# Reading a Helical Binder Against a Bacterial Transcriptional Regulator

The target is a DNA-binding transcriptional regulator from bacteria, possibly one domain of the full protein. The binder is a minibinder of 78 residues, and two of its helices cover a surface near the start of the target chain. That surface has a greasy center, a basic patch to one side and an acidic loop to the other.

Target sequence: MLSEKRRQRILEMLKMEEEAVTGGALAKAFDVSRQVIVQDIAVLRAQGYDILATANGYMLPKPQPSDRYLKAIACRHMGYEEMEEELTIMVDMGAKILDVVVDHPVYGKISRNLMICSRMDVQDFMHKVKTQRAEPLSSLTGGEHIHHLELPSERAYKRMMETLVEKGFFLREVTAT

Starting binder sequence: SLSIEELKKEFRRIAKEARLLLIKYSSQGKMSEEDYHRAMRAVSDLRYEFNRTSDKEIKEKITEELKKFKEEVKKEFQ

Predicted starting complex, target first:
């Protein structure tokens, strides 16, 4: 295998992996010496890739972990007070509220990115909605909407769900695939 | 049974091993470029599906599919 192609595959491997990959594992896989892998890493660094050398091997920094607990749920709320309460319940359990989706009977799916992850974000969002006198997307569907959520754990999800059910906001889980 | 966190760790370990195995067989000339890219995409597709679901049982099934894929690659190309 040509050294440039080997370096490209090393880079692809490090981009795909969430954890560090040892120089020994790379050397074995490519059937080269560890010294060749060390040289390949040096070339990649010289090209501007921020490859970290750790006790567990080489890695690229990731901007955000992608292994968080992902869920989609359908909810219903009516009016600004219920909207704020629903969003607050979610963020209090550590949820990141990625978006809102409505399945409008005429217009089809309508979605907006939210990225709400704190009470402060909820307050800022509610302030914007109220001052713009905007109707929530859910008003188009009688209050029914879907949120895609990132949660820190299954336990956090179950606790969030208990409260949403108690308050009458939960409708159903949505199949992710 | 494994916790969600243990299952994530197990999935990542198997995915890394599968990719290293694909690199090995491709480097030995045992896989065409097309087979290599198709197989690497299959691992990525399984990771995407694993990360998309919050259902532990579905995550377990996807992990078993990854294990099966790795063994099939090993049997076919060694």
């Amino acid at each position: 295998m040509l050294s440039e192609k080997r370096r490209q595959r090393i880079l692809e491997m490090l981009k795909m992996e969430e954890e560090a990959v040892t120089g020994g594992a790379l050397a074995k896989a490519f059937d080269v010496s560890r010294q060749v892998i060390v040289q390949d890493i040096a070339v990649l660094r010289a090209q501007g890739y921020d490859i970290l050398a750790t006790a567990n091997g080489y890695m690229l920094p990731k901007p955000q972990p992608s292994d968080r607990y992902l869920k989609a749920i359908a909810c219903r709320h009516m009016g600004y007070e219920e909207m704020e309460e629903e969003l607050t319940i979610m963020v209090d359990m550590g949820a990141k509220i990625l978006d809102v989706v409505v399945d409008h009977p005429v217009y089809g799916k309508i979605s907006r990115n939210l990225m709400i992850c704190s009470r402060m974000d909820v307050q800022d969002f509610m302030h914007k909605v109220k001052t713009q006198r905007a109707e929530p997307l859910s008003s188009l569907t009688g209050g029914e909407h879907i949120h895609h959520l990132e949660l820190p754990s299954e336990r956090a999800y179950k606790r969030m769900m208990e409260t949403l059910v108690e308050k009458g906001f939960f409708l159903r889980e949505v199949t992710a695939t | 049974s494994l916790s969600i966190e243990e299952l994530k760790k197990e999935f990542r370990r198997i995915a890394k091993e599968a990719r290293l195995l694909l690199i090995k067989y491709s480097s030995q000339g045992k896989m065409s470029e097309e087979d290599y890219h198709r197989a690497m995409r299959a691992v990525s597709d399984l990771r995407y599906e694993f990360n998309r679901t919050s259902d532990k049982e579905i995550k377990e099934k996807i992990t078993e599919e990854l294990k099966k894929f790795k063994e099939e690659v090993k049997k076919e190309f060694q």

The center is lined by the target's M13, M16, A25, L26, A29 and F30. Its K5 and R9 form the basic patch, and its E17, E18 and E19 form the acidic loop. In the starting design, L20 and I23 on binder helix 1 filled the center. R12, K16 and R19 on the same helix faced the acidic loop, with help from R47 on helix 2. S26, E33 and Y36 faced the basic patch.

The structures and the effects described here are both computed: each variant was judged by how its modelled interface compared with the incumbent's, and nothing was measured.

## The Greasy Center and Its Charged Rim

The first variant joined three mutations: R19F on helix 1, R47H on helix 2 and S54M in a loop. It scored far below the starting design, which remained the incumbent. R19 had packed on the target's M13 and M16 while forming a salt bridge with E17, and R47 had packed on M16 and hydrogen-bonded to its backbone. S54 had no steady contact. The model could not place the variant reliably, so its new contacts cannot be read. One likely factor is that phenylalanine cannot pair with E17's charge, though the three changes were never separated.

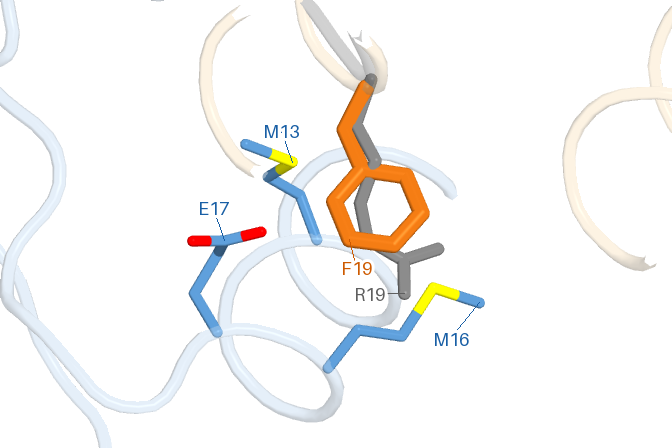
R19F, with the old side chain in gray, the new one in orange and the target's M13, M16 and E17 in blue; the variant is laid onto the earlier design's pose. Each close-up shows one of several predicted models, with close polar atoms joined by dashes; the text follows the consensus of the predictions, so the two can differ.

The next variant kept to helix 1, with L20I, S26D and S27E. Its predicted affinity fell sharply, and the incumbent stayed. L20 had packed on the target's M13 and A25, S26 had hydrogen-bonded to R9, and S27 had only grazed M1, A29 and F30. Again no trustworthy placement emerged. The acidic residues might have been expected to suit the nearby basic patch, so charge alone does not explain the loss, and the contacts cannot say which mutation was responsible.

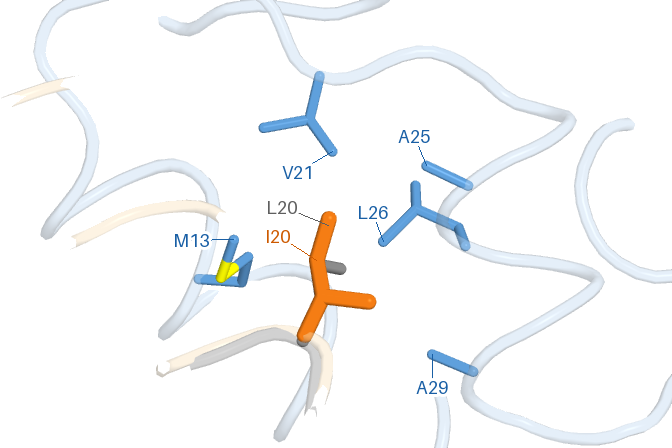
L20I beside the target's M13, V21, A25, L26 and A29, with the variant laid onto the earlier design's pose.

L20I then appeared in other company, with I4A on helix 1 and N51D on helix 2. The modelled interface deteriorated badly, and the incumbent was kept. I4 had no steady contact with the target, while N51 lay lightly against its E18. The pose was once more too uncertain to interpret. N51D would put a negative charge near an acidic loop, a plausible source of repulsion, but isoleucine at position 20 was also present and the blame cannot be divided.

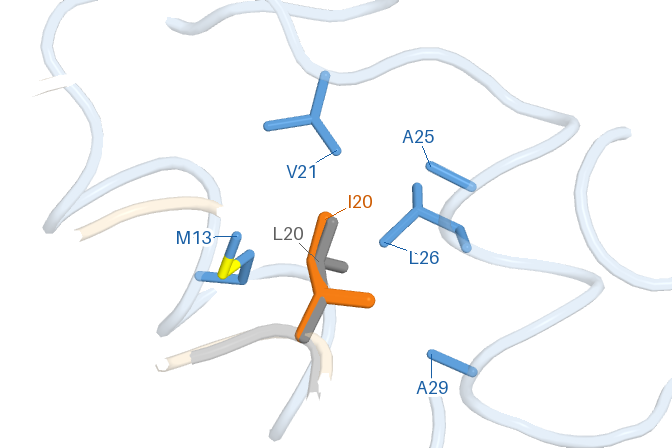
L20I in this second combination, beside the target's M13, V21, A25, L26 and A29, with the variant laid onto the earlier design's pose.

## Helix 2 Over M16, and the Center Again

S44A was a single mutation on helix 2, where the serine only brushed the target's M16. It was predicted to diminish binding, and the incumbent stood. Alanine made no steady contact, the whole pose shifted, and S27 moved into packing against the target's F30. So small a change in contact does not account for the loss. The shift suggests an indirect effect, whose cause the contacts leave open.

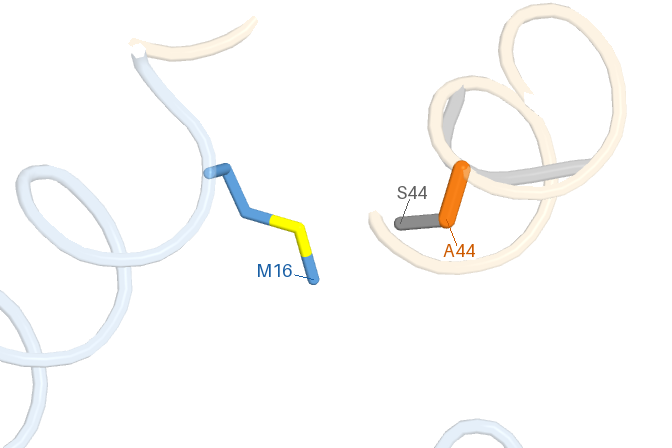
S44A beside the target's M16, with the old binder laid onto the new pose.

Another variant combined I4K and I23W on helix 1 with R47F on helix 2. It scored below the incumbent, which was retained. I23 had packed on the target's M13, A29 and F30; W23 reached R9, M13, M16 and F30 in a different pose. K4, like I4, found no steady partner. F47 lost both the packing on M16 and the hydrogen bond to its backbone. The larger aromatic gained neighbors, yet that did not make up for the rest of the change, perhaps partly because the polar contact at position 47 was gone.

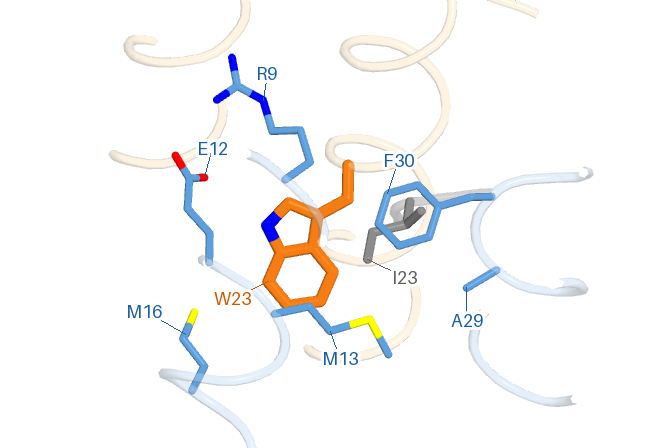
I23W beside the target's R9, E12, M13, M16, A29 and F30.

L20W, S26W and S54Q came next, two on helix 1 and one in the loop. This variant scored about level with the incumbent, which was not replaced. The similar score hid a very different arrangement: W20 packed on the target's E162 and V165, far along the chain from the M13 and A25 that L20 had touched. W26 merely skimmed E173 instead of hydrogen-bonding to R9, and Q54 remained without a steady contact. Two large aromatics may simply have favored another greasy surface, so this result says little about the original site.

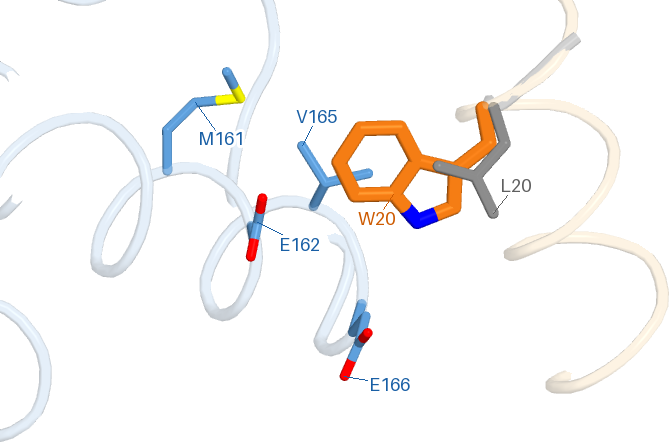
L20W beside the target's M161, E162, V165 and E166, with the old binder laid onto the new pose.

## The Acidic Loop

R12N changed one residue on helix 1, facing the loop. The modelled interface improved, and R12N was carried forward in a new incumbent. R12 had packed on the target's E18 and E19 and bridged to E18. N12 kept only E19, through packing and a hydrogen bond. Meanwhile the binder's R47 gave up its hydrogen bond to the backbone of M16 and formed salt bridges with E17 and E18. A reasonable inference is that the smaller, neutral asparagine left the acidic loop open to R47, so a positive charge still answered it.

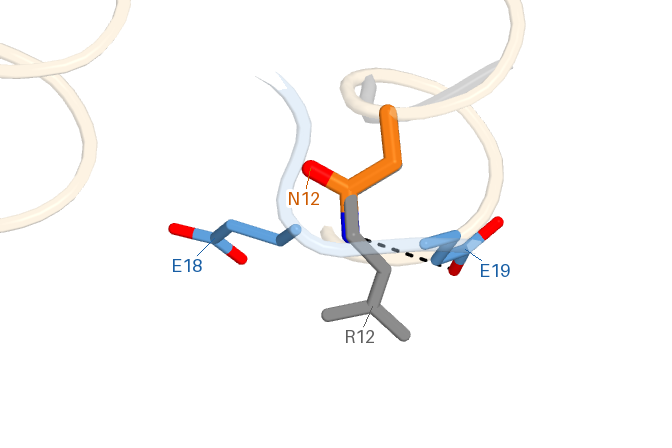
R12N beside the target's E18 and E19, with the old binder laid onto the new pose.

## The Basic Patch

S26Q, also on helix 1, tested the contact with the target's R9. Predicted affinity fell by a wide margin, and the incumbent was unchanged. S26 had hydrogen-bonded to R9; Q26 only grazed M1, K5 and R9. Both side chains are polar, so size is the likelier issue: the longer glutamine seems to fit poorly where the short serine had a defined partner.

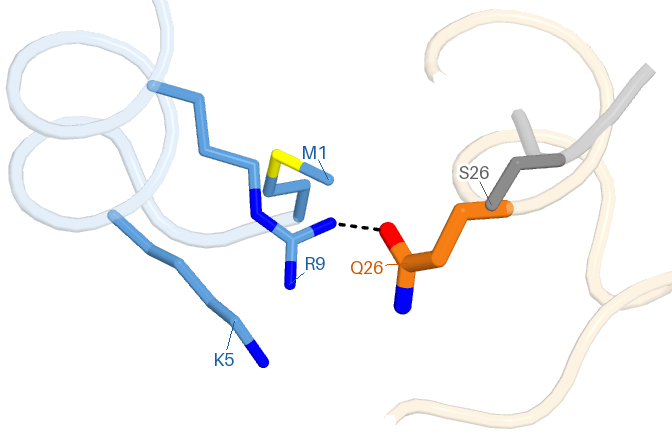
S26Q beside the target's M1, K5 and R9.

Y36D then altered helix 2, next to the same arginine. It scored far below the incumbent, which held its place. Y36 had packed on the target's R9, but the variant had no dependable pose from which to read D36's contacts. Aspartate's charge is opposite to arginine's, yet it has no aromatic ring, and losing that broad packing surface may have cost more than the charge could offer.

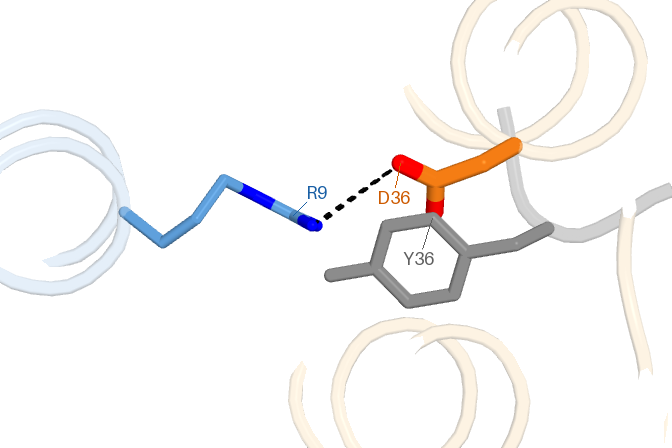
Y36D beside the target's R9.

## From the Acidic Loop to the Center

One variant combined K16R and L20F on helix 1 with S44R on helix 2. It was predicted to diminish binding severely, and the incumbent remained. K16 had packed on the target's E17 and hydrogen-bonded to the backbone of A20; R16 kept both contacts and added a salt bridge with E17 and a hydrogen bond to the backbone of E19. F20 kept L20's packing on M13, A25 and A29 and added V21. R44 bridged to D121. Against these gains, the binder's N12 exchanged E19 for E18, and K24 stopped packing on A29. The listed contacts do not explain so large a drop, and they warn against judging an interface by counting its interactions.

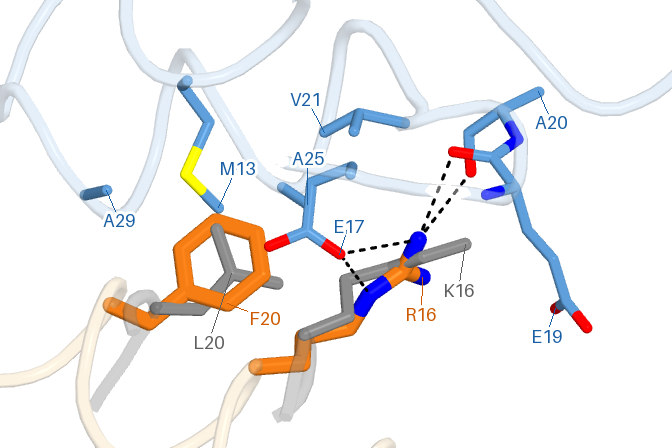
L20F and K16R beside the target's M13, E17, E19, A20, V21, A25 and A29.

K16Q revisited position 16 alone. This variant scored above the incumbent and replaced it, so K16Q joined R12N. Q16 kept the packing on the target's E17 and the hydrogen bond to A20's backbone, then added a hydrogen bond to E17 and packing on V21. The binder's R47 lost its bridge to E17 but kept the one to E18. Glutamine is polar and uncharged, which may let it serve both the acidic side chain and the greasier V21 beside it.

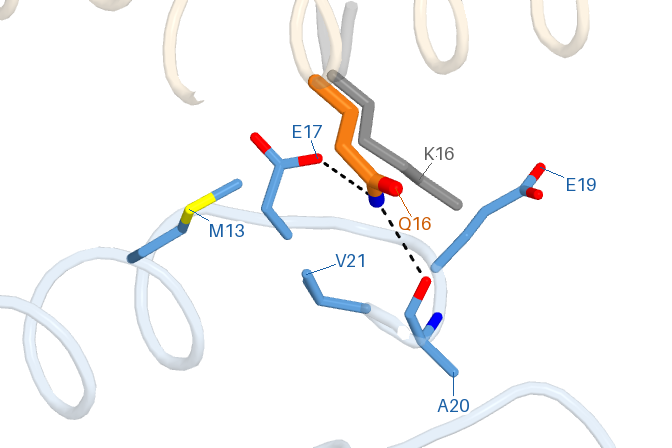
K16Q beside the target's M13, E17, E19, A20 and V21.

L20H put a single polar ring on helix 1 over the center. The modelled interface deteriorated sharply, and the incumbent was kept. L20 had packed on the target's M13, A25 and A29, whereas the variant could not be placed with any confidence. Histidine is much more polar than leucine, so it was probably ill matched to these nonpolar neighbors.

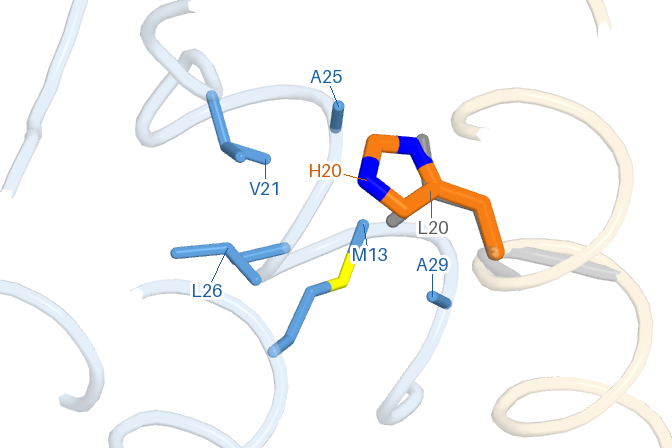
L20H beside the target's M13, V21, A25, L26 and A29, with the variant laid onto the earlier design's pose.

## The F30 End and E12

Three mutations came together next: K24S and S27N on helix 1, and H37Y on helix 2. The variant was predicted to boost binding, and all three entered the incumbent. S24 still packed on the target's A29, as K24 had. N27 turned a glancing contact into packing on M1 and F30, with a hydrogen bond to F30's backbone. Y37 packed on E12 and hydrogen-bonded to it, where H37 had no steady contact. The new contacts at 27 and 37 suit polar groups, although the gain cannot be assigned to either one.

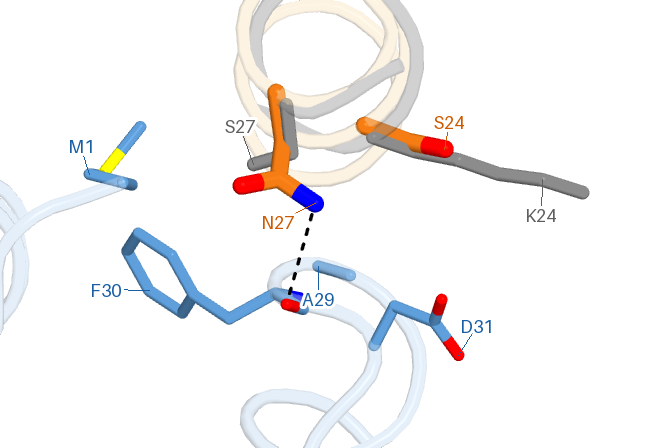
S27N and K24S beside the target's M1, A29, F30 and D31.

R19F returned with S26W and N27F, all on helix 1. The variant scored far below the incumbent, which stayed in place. At stake were R19's packing on the target's M13 and M16 and its bridge to E17, S26's hydrogen bond to R9, and N27's contacts with M1 and F30. No reliable pose was found. Three aromatics replaced one charged and two polar residues, which probably suited the charged and polar partners poorly, but their effects cannot be told apart.

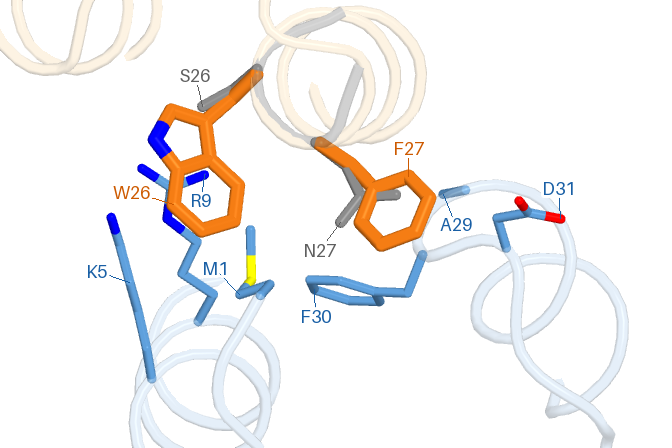
N27F and S26W beside the target's M1, K5, R9, A29, F30 and D31, with the variant laid onto the earlier design's pose.

## The Basic Patch Revisited

Y36F removed only a hydroxyl group from helix 2. Predicted affinity fell steeply, and the incumbent was retained. F36 still packed on the target's R9, as Y36 had. Elsewhere, the binder's R19 no longer packed on M13, Y37 no longer packed on E12, and R47 no longer packed on E18, while N12 gained packing on E18 and R47 a hydrogen bond to M16's backbone. The hydroxyl evidently mattered to the prediction, but the contacts show no direct partner for it on the target.

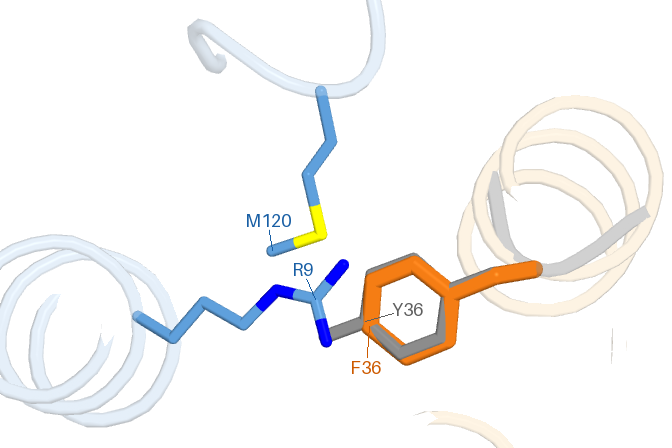
Y36F beside the target's R9 and M120, with the old binder laid onto the new pose.

E33S changed a neighboring helix 2 position. It scored below the incumbent, which did not change. E33 had bridged to both the target's K5 and R9; S33 just touched R9. The binder's R47 regained a bridge to E17, but this did not rescue the score. Losing the negative charge that faced two basic residues is the simplest explanation.

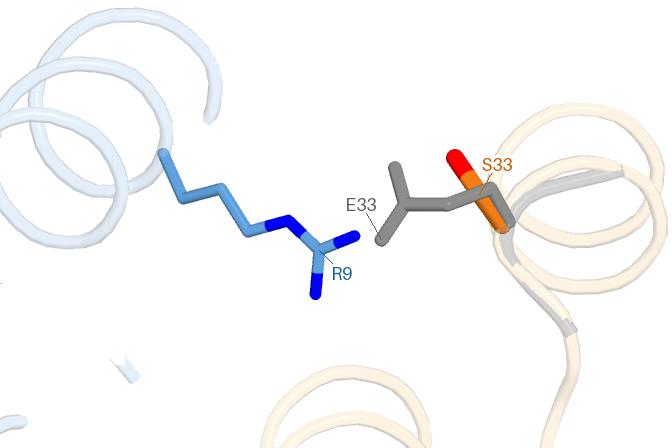
E33S beside the target's R9, with the old binder laid onto the new pose.

## The M13, M16 and E17 Edge

R19Y tested position 19 on helix 1 by itself. The variant was predicted to bind far more weakly, and the incumbent stood. Y19 still packed on the target's M13 and M16, and on E17 as well, but the salt bridge with E17 was gone. The binder's M40 gained packing on M16 and R47 a bridge to E17, without making up the difference. Since the packing survived, the lost positive charge at position 19 is the likeliest cause.

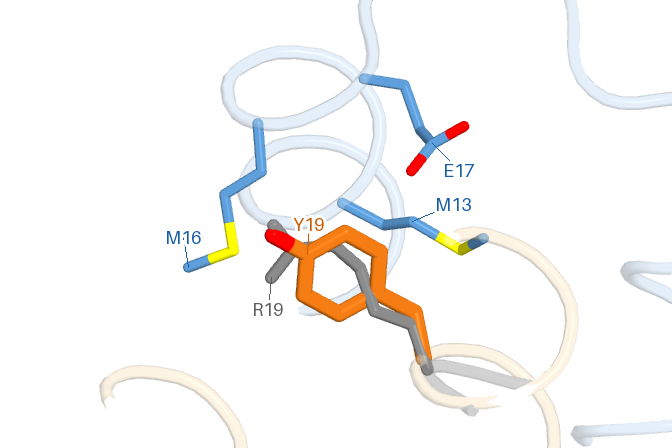
R19Y beside the target's M13, M16 and E17, with the old binder laid onto the new pose.

The best design therefore carried R12N, K16Q, K24S, S27N and H37Y, and its modelled interface scored far above that of the starting design.

Final binder sequence: SLSIEELKKEFNRIAQEARLLLISYSNQGKMSEEDYYRAMRAVSDLRYEFNRTSDKEIKEKITEELKKFKEEVKKEFQ

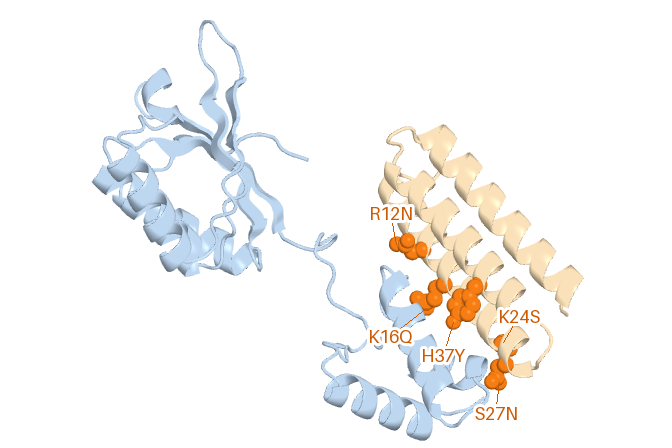
The whole final complex, with the target in pale blue, the binder in pale orange and the side chains that differ from the start as orange spheres.

## What This Target Wants From a Binder

The predictions favored a nonpolar side chain over the greasy center. L20 was the safest choice: histidine alone failed badly, while isoleucine and phenylalanine failed only in combinations, leaving their own effects uncertain. I23 also packed there, and its tryptophan replacement was tested only alongside other changes.

Around the acidic loop, the predictions favored a mix of charge and neutral polarity. R19 was best kept positive, since tyrosine preserved the packing and still lost heavily. R47 supplied a second positive charge, though its replacements were never tested alone. Positions 12 and 16 did better with asparagine and glutamine than with the original arginine and lysine, so more positive charge was not always better. Adding acidic groups here is a sensible thing to avoid, although N51D was tried only in company.

At the basic patch, the predictions favored a negative E33, a small polar S26 and a tyrosine at 36. Neither an acid nor a plain phenyl ring could replace that tyrosine, even though its hydroxyl had no visible target partner. Toward F30 and E12, N27 and Y37 looked promising as polar contacts, with the caution that they arrived together with K24S.